Client: The target is human RING finger and SPRY domain-containing protein 1 (RSPRY1): LFLKEGRQLTYEKVNLSSIRAMLNSNDVSEYLKISPHGLEARCDASSFESVRCTFCVDAGVWYYEVTVVTSGVMQIGWATRDSKFLNHEGYGIGDDEYSCAYDGCRQLIWYNARSKPHIHPCWKEGDTVGFLLDLNEKQMIFFLNGNQLPPEKQVFSSTVSGFFAAASFMSYQQCEFNFGAKPF

My starting nanobody, numbered sequentially along its chain, is: QVQLQESGGGLVQPGSSLRLSCAASGFTFSNYAMHWVRQAPGKGPEWVSSISDSGGSTNYATSVKGRFSISRDNPSKTLYLQMNSLRPEDSAVYYCARVEYDTYYGPSWDFDYRGQGTQVTVSS

Predicted structure:
Amino acid sequence: LFLKEGRQLTYEKVNLSSIRAMLNSNDVSEYLKISPHGLEARCDASSFESVRCTFCVDAGVWYYEVTVVTSGVMQIGWATRDSKFLNHEGYGIGDDEYSCAYDGCRQLIWYNARSKPHIHPCWKEGDTVGFLLDLNEKQMIFFLNGNQLPPEKQVFSSTVSGFFAAASFMSYQQCEFNFGAKPF
Amino acid sequence: QVQLQESGGGLVQPGSSLRLSCAASGFTFSNYAMHWVRQAPGKGPEWVSSISDSGGSTNYATSVKGRFSISRDNPSKTLYLQMNSLRPEDSAVYYCARVEYDTYYGPSWDFDYRGQGTQVTVSS
């Protein structure tokens, strides 16, 4: 459950109870390094490396956060199981019709391999980026240090399955995920 | 009023170089990251390159990395794209773009903060 600006919205309770919520070392492109606790990822390869988390959500309102460890190019957001990791072609999360991603280095939102600018400043080391998926209203909302962008809706026109938290990493980029184990 | 004006495009042969410029006015240029985006006929926009507000960080699409170089001159409010080793697939209208920094609490921002573009055509 996430509350912003003191409003009580129709958010459902975030359900992390029966799932070890972490990055999925069995659903990852070839060269991405995942920490032992499954919450931190780093690319040390020259390719654009991607991962999905262990949980798929198909109903309700869900929220996770990422701490920016390096301030370079990452595309972080939500993807269905139909999104493909085409790391040999330089494609990541947001580069197909089954995923949508926030890029805080280049100030872009990615969907279907097309980008548009967003109004957040460039992210910096230590920033907190928030990712809300509202399956009731069919919208995704991105936050930088608690400041939200307008909703993104286009990905829902092409998706028929549930979503995973997902991310793609340029060389030497690293971030840490919080799926709710730490307070938001 | 935010205004961006691209220039420097043209018709060139493969392997040639061009330098695009973008003159900015109506906002504090040095406070914003700037981007180059291109659009070929019948295709959606494709991100090309970005540069941080200070110019200290740059990024490039895989298709142009090593060939294109983005730079900016904050005193003159000008963004540049140096394009080397041009290929036919680089043919497109090139736009510079700005992202609004305003914090918001509703669904309002201006996605049209780009100019009218400059045409680059690479053909033999």
């Amino acid at each position: 459950l996430f509350l912003k600006e003191g409003r009580q919205l129709t958010y459902e309770k975030v359900n992390l109870s029966s799932i070890r919520a972490m990055l999925n070392s069995n659903d990852v492109s070839e060269y991405l390094k995942i920490s032992p606790h499954g919450l931190e990822a780093r690319c040390d390869a020259s390719s654009f490396e991607s991962v999905r988390c262990t949980f798929c959500v198909d109903a309700g309102v869900w929220y996770y956060e990422v701490t920016v460890v390096t301030s370079g190019v990452m595309q972080i957001g939500w993807a269905t199981r139909d999104s493909k990791f085409l790391n040999h072609e330089g494609y990541g999360i947001g580069d197909d019709e089954y995923s949508c991603a926030y890029d805080g280095c280049r100030q872009l939102i990615w969907y279907n391999a097309r980008s548009k600018p967003h109004i957040h400043p460039c992210w910096k080391e230590g920033d907190t980026v928030g990712f809300l998926l509202d399956l009731n209203e069919k919208q995704m909302i991105f936050f930088l240090n608690g400041n939200q962008l307008p909703p993104e809706k286009q990905v829902f026109s092409s998706t028929v399955s549930g979503f995973f938290a997902a991310a793609s990493f340029m060389s030497y980029q690293q971030c840490e995920f919080n799926f709710g184990a730490k307070p938001f | 009023q935010v205004q961006l004006q691209e220039s420097g495009g043209g018709l060139v042969q493969p392997g040639s170089s061009l330098r695009l410029s973008c003159a900015a006015s109506g906002f504090t240029f040095s406070n914003y990251a700037m981007h180059w985006v291109r659009q070929a006929p019948g295709k959606g926009p494709e991100w090309v390159s970005s540069i941080s507000d200070s110019g200290g960080s740059t990024n490039y699409a895989t298709s142009v990395k090593g060939r294109f170089s983005i730079s900016r001159d904050n005193p003159s409010k000008t963004l540049y794209l140096q394009m080397n080793s041009l290929r036919p697939e680089d043919s497109a209208v090139y736009y510079c773009a700005r992202v609004e920094y305003d914090t918001y609490y509703g669904p309002s921002w201006d996605f049209d903060y780009r100019g009218q573009g400059t045409q680059v055509t690479v053909s033999s």

Consultant: Every structure and binding effect we discuss is a computed prediction, not a measurement.

Client: The starting binder has no reliable pose, so the contacts of its CDR3 residue D110 are unknown. If it carried D110G, would binding get stronger?

Consultant: Yes, it is predicted to get much stronger, and this variant becomes the reference. G110 only grazes target G90, R106 and W110, so the gain probably comes from removing a side chain whose size or charge fits poorly.

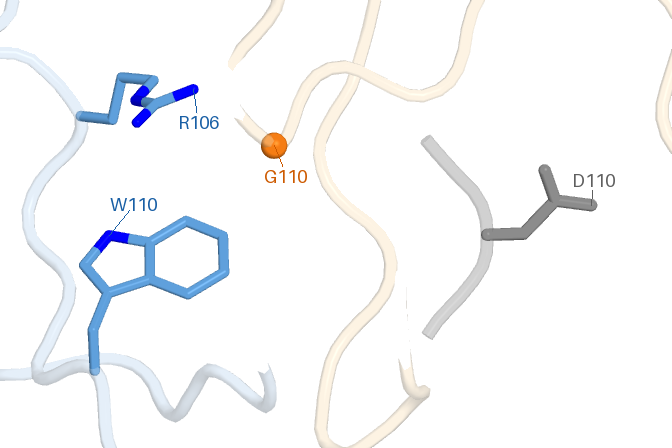
D110G near target R106 and W110, with the old side chain gray, the new residue orange and target residues blue. These views use one predicted model apiece and draw its polar contacts as dashes; the description keeps to bonds found in a majority of the models.

Client: Should I expect G110E, replacing that lightly touching glycine, to boost binding?

Consultant: No, expect a steep decline. E110 finds no steady partner, and binder N59 and T62 lose hydrogen bonds to target S71 and E125. Acidic side chains seem unwelcome here, despite the target's positive R106 nearby. Glycine stays.

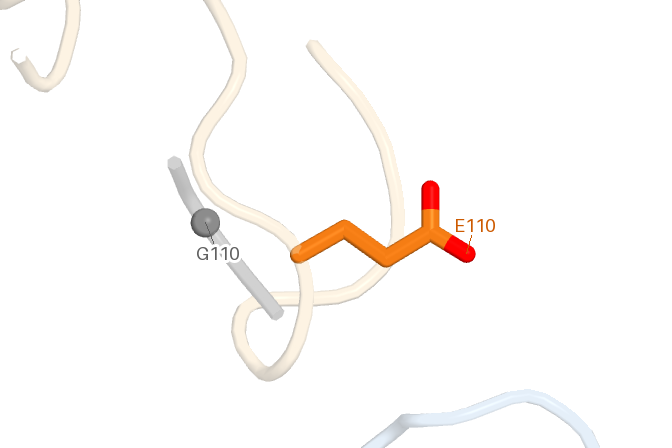
G110E, with no target residue close enough to draw.

Client: Binder V99, in CDR3, rests against target L108 and W110. What is the impact of V99L?

Consultant: Predicted binding strength decreases sharply, so valine stays. Leucine meets target R106 and L108 but leaves W110, while binder framework residues H35, P45 and W47 lose contacts. The longer side chain may nudge the whole binder out of place.

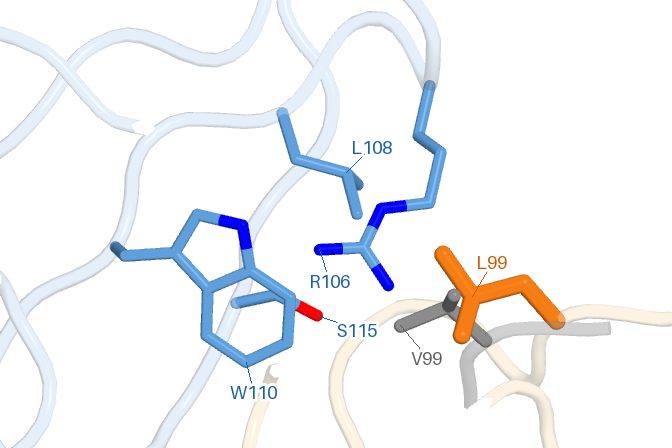
V99L beside target R106, L108, W110 and S115.

Client: I'm deciding whether to order G110S, at the glycine grazing target G90, R106 and W110. Does it bind better or worse than the reference?

Consultant: Better; predicted binding improves, making this the reference. The S110 backbone hydrogen-bonds to target R106, and binder V99 now also lies against that arginine. Since the bond uses the main chain, serine may help by settling the loop's shape rather than through its hydroxyl.

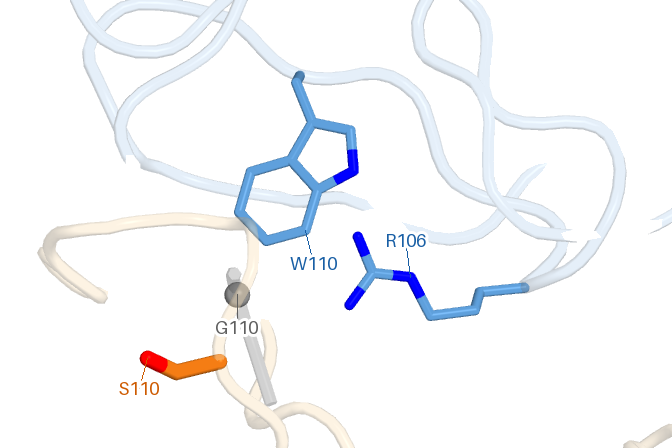
G110S beside target R106 and W110.

Client: In CDR3, the E100 backbone bonds to target S115, and P107 sits against target G90 and Y91. Following E100L and P107M, how does the binder compare?

Consultant: It is predicted to bind far worse than the reference, and no reliable pose remains. Losing proline's rigidity could disorder the loop, as could swapping a charge for a greasy leucine, but the effects can't be separated. Neither mutation is kept.

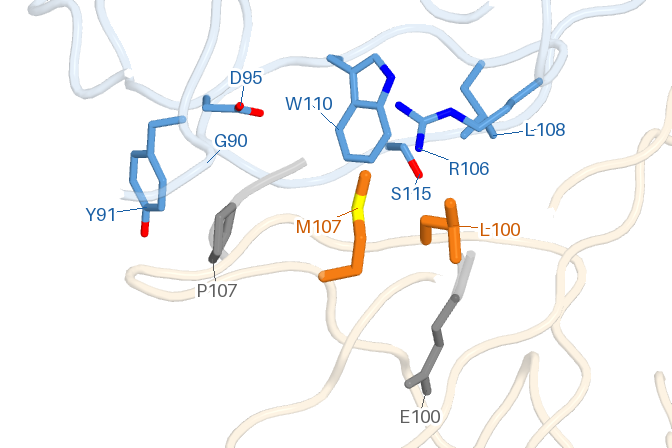
E100L and P107M, with target residues including G90, Y91 and S115.

Client: CDR3's T103 brushes target A113 and R114, and binder S110 has its backbone bond to target R106. Would T103E with S110A strengthen binding?

Consultant: No, modelled binding stays about the same, so the reference stands. E103 has no lasting contact, while A110 keeps the backbone bond, suggesting the hydroxyl is dispensable. Binder Y101 gains a bond to target R106 and binder E100 loses its bond to target S115, perhaps an even trade.

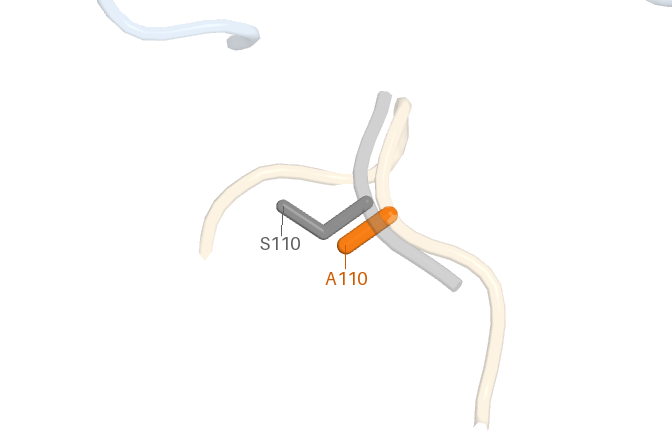
S110A, with no target residue near enough to show.

Client: Binder Y101, in CDR3, leans on target L108 and P117. Should I expect a boost from Y101W plus T103S and S110A, at the two positions just discussed?

Consultant: No, expect essentially no change, and the reference holds. W101 touches target P117 but no longer L108. S103 meets target R114 and bonds to the S115 backbone, and A110 keeps its bond. Binder E100 and D102 lose their bonds to target S115, so gains and losses may cancel.

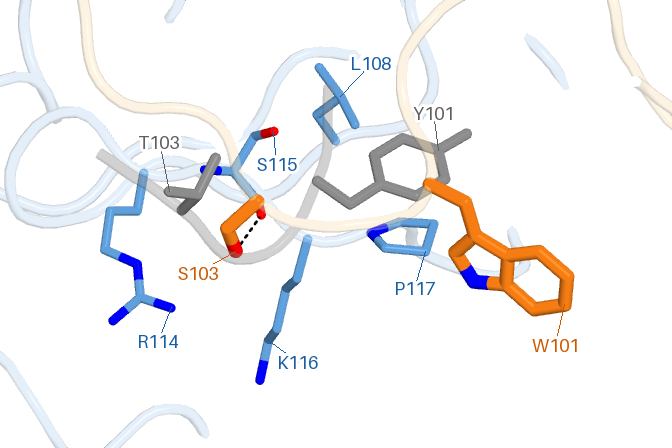
Y101W and T103S, with target residues including L108, R114, S115 and P117.

Client: CDR3's G106 lightly touches target Y91, D95 and A113. What is the impact of G106S together with S110A, at the serine bonded to target R106?

Consultant: Computed binding strength decreases greatly, and the variant is dropped. Binder S106 contacts and hydrogen-bonds to target Y91, but A110 now only skims target R106, and binder K65 loses its salt bridge to target E125. S110A is tolerated in other variants, so suspicion falls on G106S: the loop may need glycine's small size or backbone freedom.

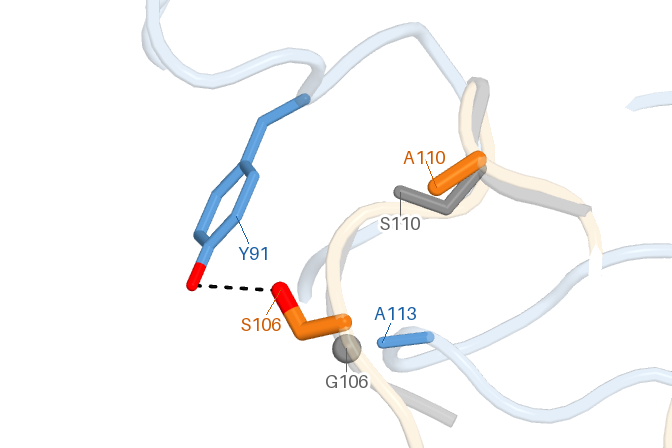
G106S and S110A, with target Y91 and A113.

Client: CDR3's D102 pairs backbone to backbone with target S115. If I order D102S with S110A, again beside target R106, is binding better or worse?

Consultant: Better; predicted binding improves, and both mutations enter the reference. S102 has no steady contact, and A110 keeps its backbone bond. Binder Y101 gains a bond to target R106, and binder G44 one to target S46. Both also appear in the neutral T103E and S110A variant, so the contacts don't explain the improvement.

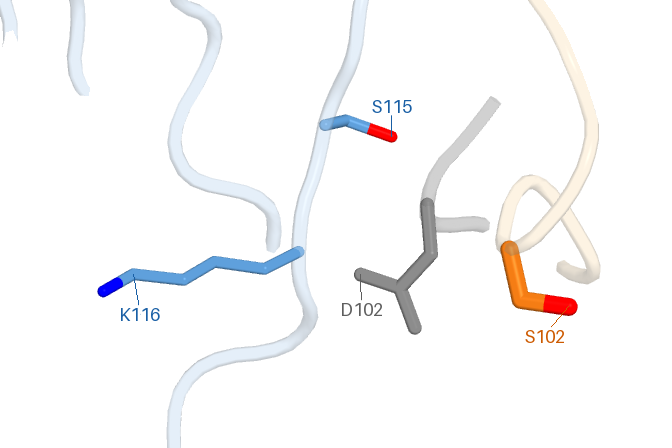
D102S near target S115 and K116.

Client: Binder G56, in CDR2, has no stable contact, and now neither do S102 and T103. Following G56E, S102D and T103E, how does the binder compare?

Consultant: It is predicted to bind much worse than the reference, which stays. Neither glutamate engages, and D102 just grazes target R114 and S115. Binder G44 and S57 lose bonds to target S46 and K124. The accumulated negative charge may be costly, but no single mutation can be blamed.

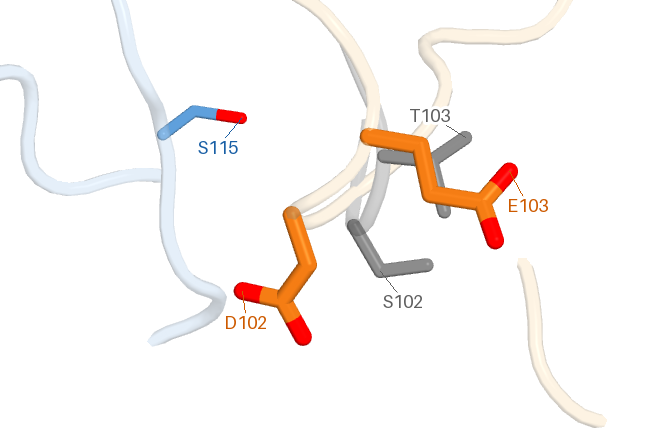
S102D and T103E near target S115.

Client: If the binder carried S102G and T103E, at those same unengaged CDR3 positions, would binding get stronger?

Consultant: No, it is expected to stay about the same, so neither is adopted. The G102 backbone bonds to target R114 and S115, and E103 brushes target A113 and R114. The binder's G44 and S57 bonds disappear here too, so their loss alone can't account for the previous drop.

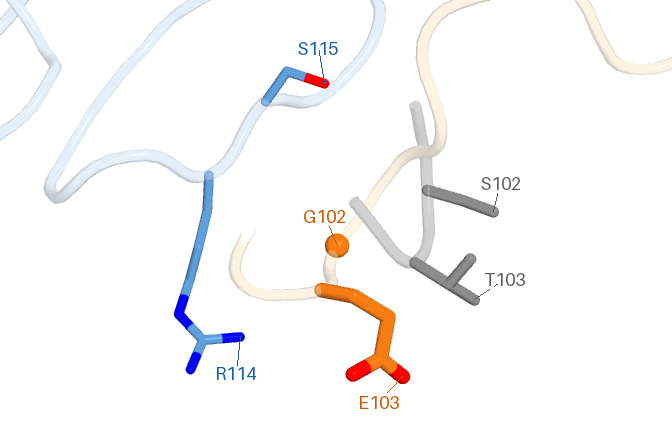
S102G and T103E beside target R114 and S115.

Client: Binder S102 has no firm partner, while the A110 backbone bonds to target R106. Should I expect S102D with A110T to boost binding?

Consultant: No, expect a large decline; the reference is unchanged. D102 regains its backbone pairing with target S115, but T110 hardly reaches target R106. An earlier reference also carries D102, so threonine is the likelier problem, its branched side chain perhaps distorting the loop.

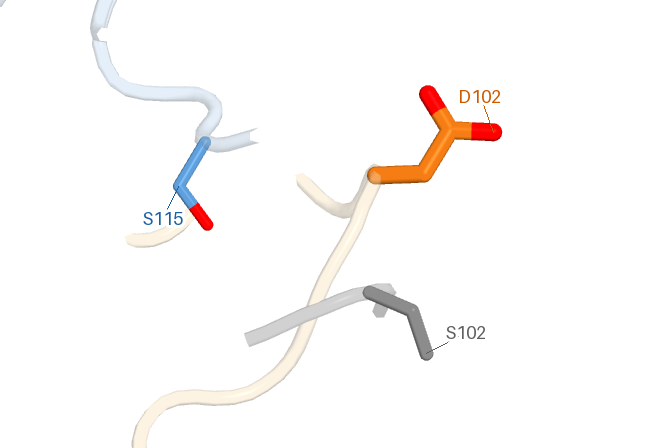
S102D beside target S115.

Client: CDR3's Y105 lies against target A113 and R114. What is the impact of Y105H, combined with S102D at the unengaged serine?

Consultant: Predicted binding strength is essentially unaffected, and the reference remains. H105 rests on target W110 and pairs backbones with target A113, while D102 does so with target S115. Either aspartate costs little here or histidine compensates for it.

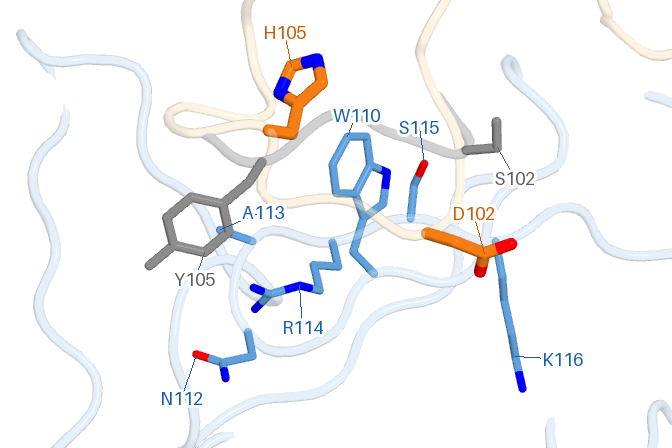
Y105H and S102D, with target residues including W110, A113, R114 and S115.

Client: I'm considering G56D, S102G and T103E, all at binder positions without steady contacts. Does that variant bind better or worse than the reference?

Consultant: Neither, the prediction is about the same, so it isn't carried forward. D56 finds no partner, G102 bonds through its backbone to target R114 and S115, and E103 skims target A113 and R114. This mirrors the variant with only S102G and T103E, so G56D looks neutral and added negative charge isn't always harmful.

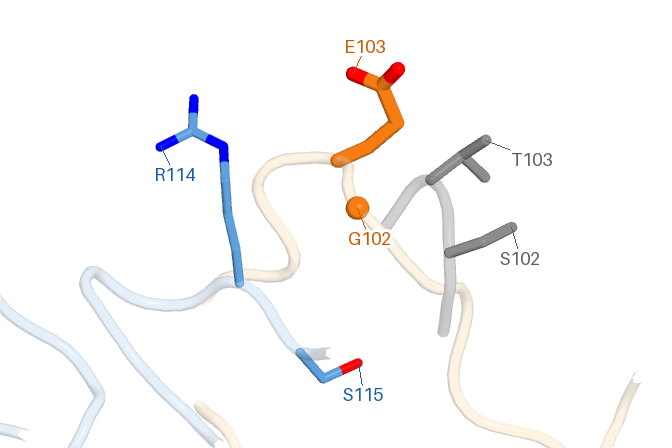
S102G and T103E near target R114 and S115.

Client: Which design is best overall?

Consultant: The variant from D102S with S110A, which differs from the start by D102S and D110A. It has a confidently modelled interface and is predicted to bind far better than the start: QVQLQESGGGLVQPGSSLRLSCAASGFTFSNYAMHWVRQAPGKGPEWVSSISDSGGSTNYATSVKGRFSISRDNPSKTLYLQMNSLRPEDSAVYYCARVEYSTYYGPSWAFDYRGQGTQVTVSS

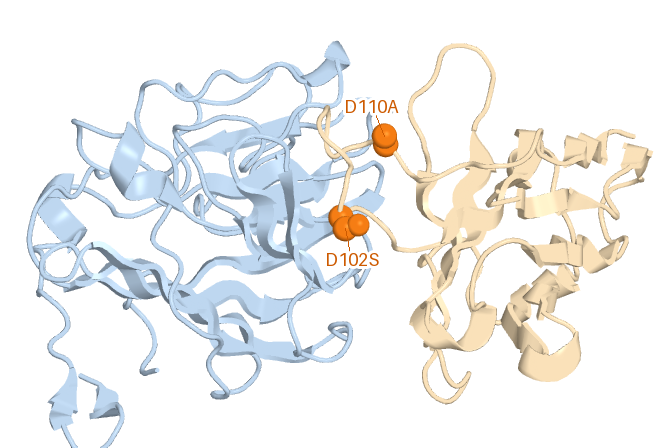
The final complex, with the target pale blue, the binder pale orange and side chains that differ from the start as orange spheres.

Client: What does this target want from a binder?

Consultant: The predictions favor a CDR3 gathered around target R106, which binder V99, Y101, S108, A110 and F111 all contact. The binder's aromatic Y104 and Y105 cover target W110, A113 and R114, while its P107 and W109 lie on the target loop around G90. Binder framework residues K43 to W47 add packing, CDR2 hydrogen-bonds to target K124, and binder K65 pairs with target E125, though no variant tests those contacts directly.

On the binder, they favor small alanine or serine at 110, valine over leucine at 99, and probably keeping G106 and P107. Serine or glycine suits 102, and 101, 103 and 105 tolerate some change in the combinations tried. Avoid acidic residues at 110, probably threonine too, and the combination of G56E, S102D and T103E. Preserving the loop's fit seems to matter more than adding a hydrogen bond.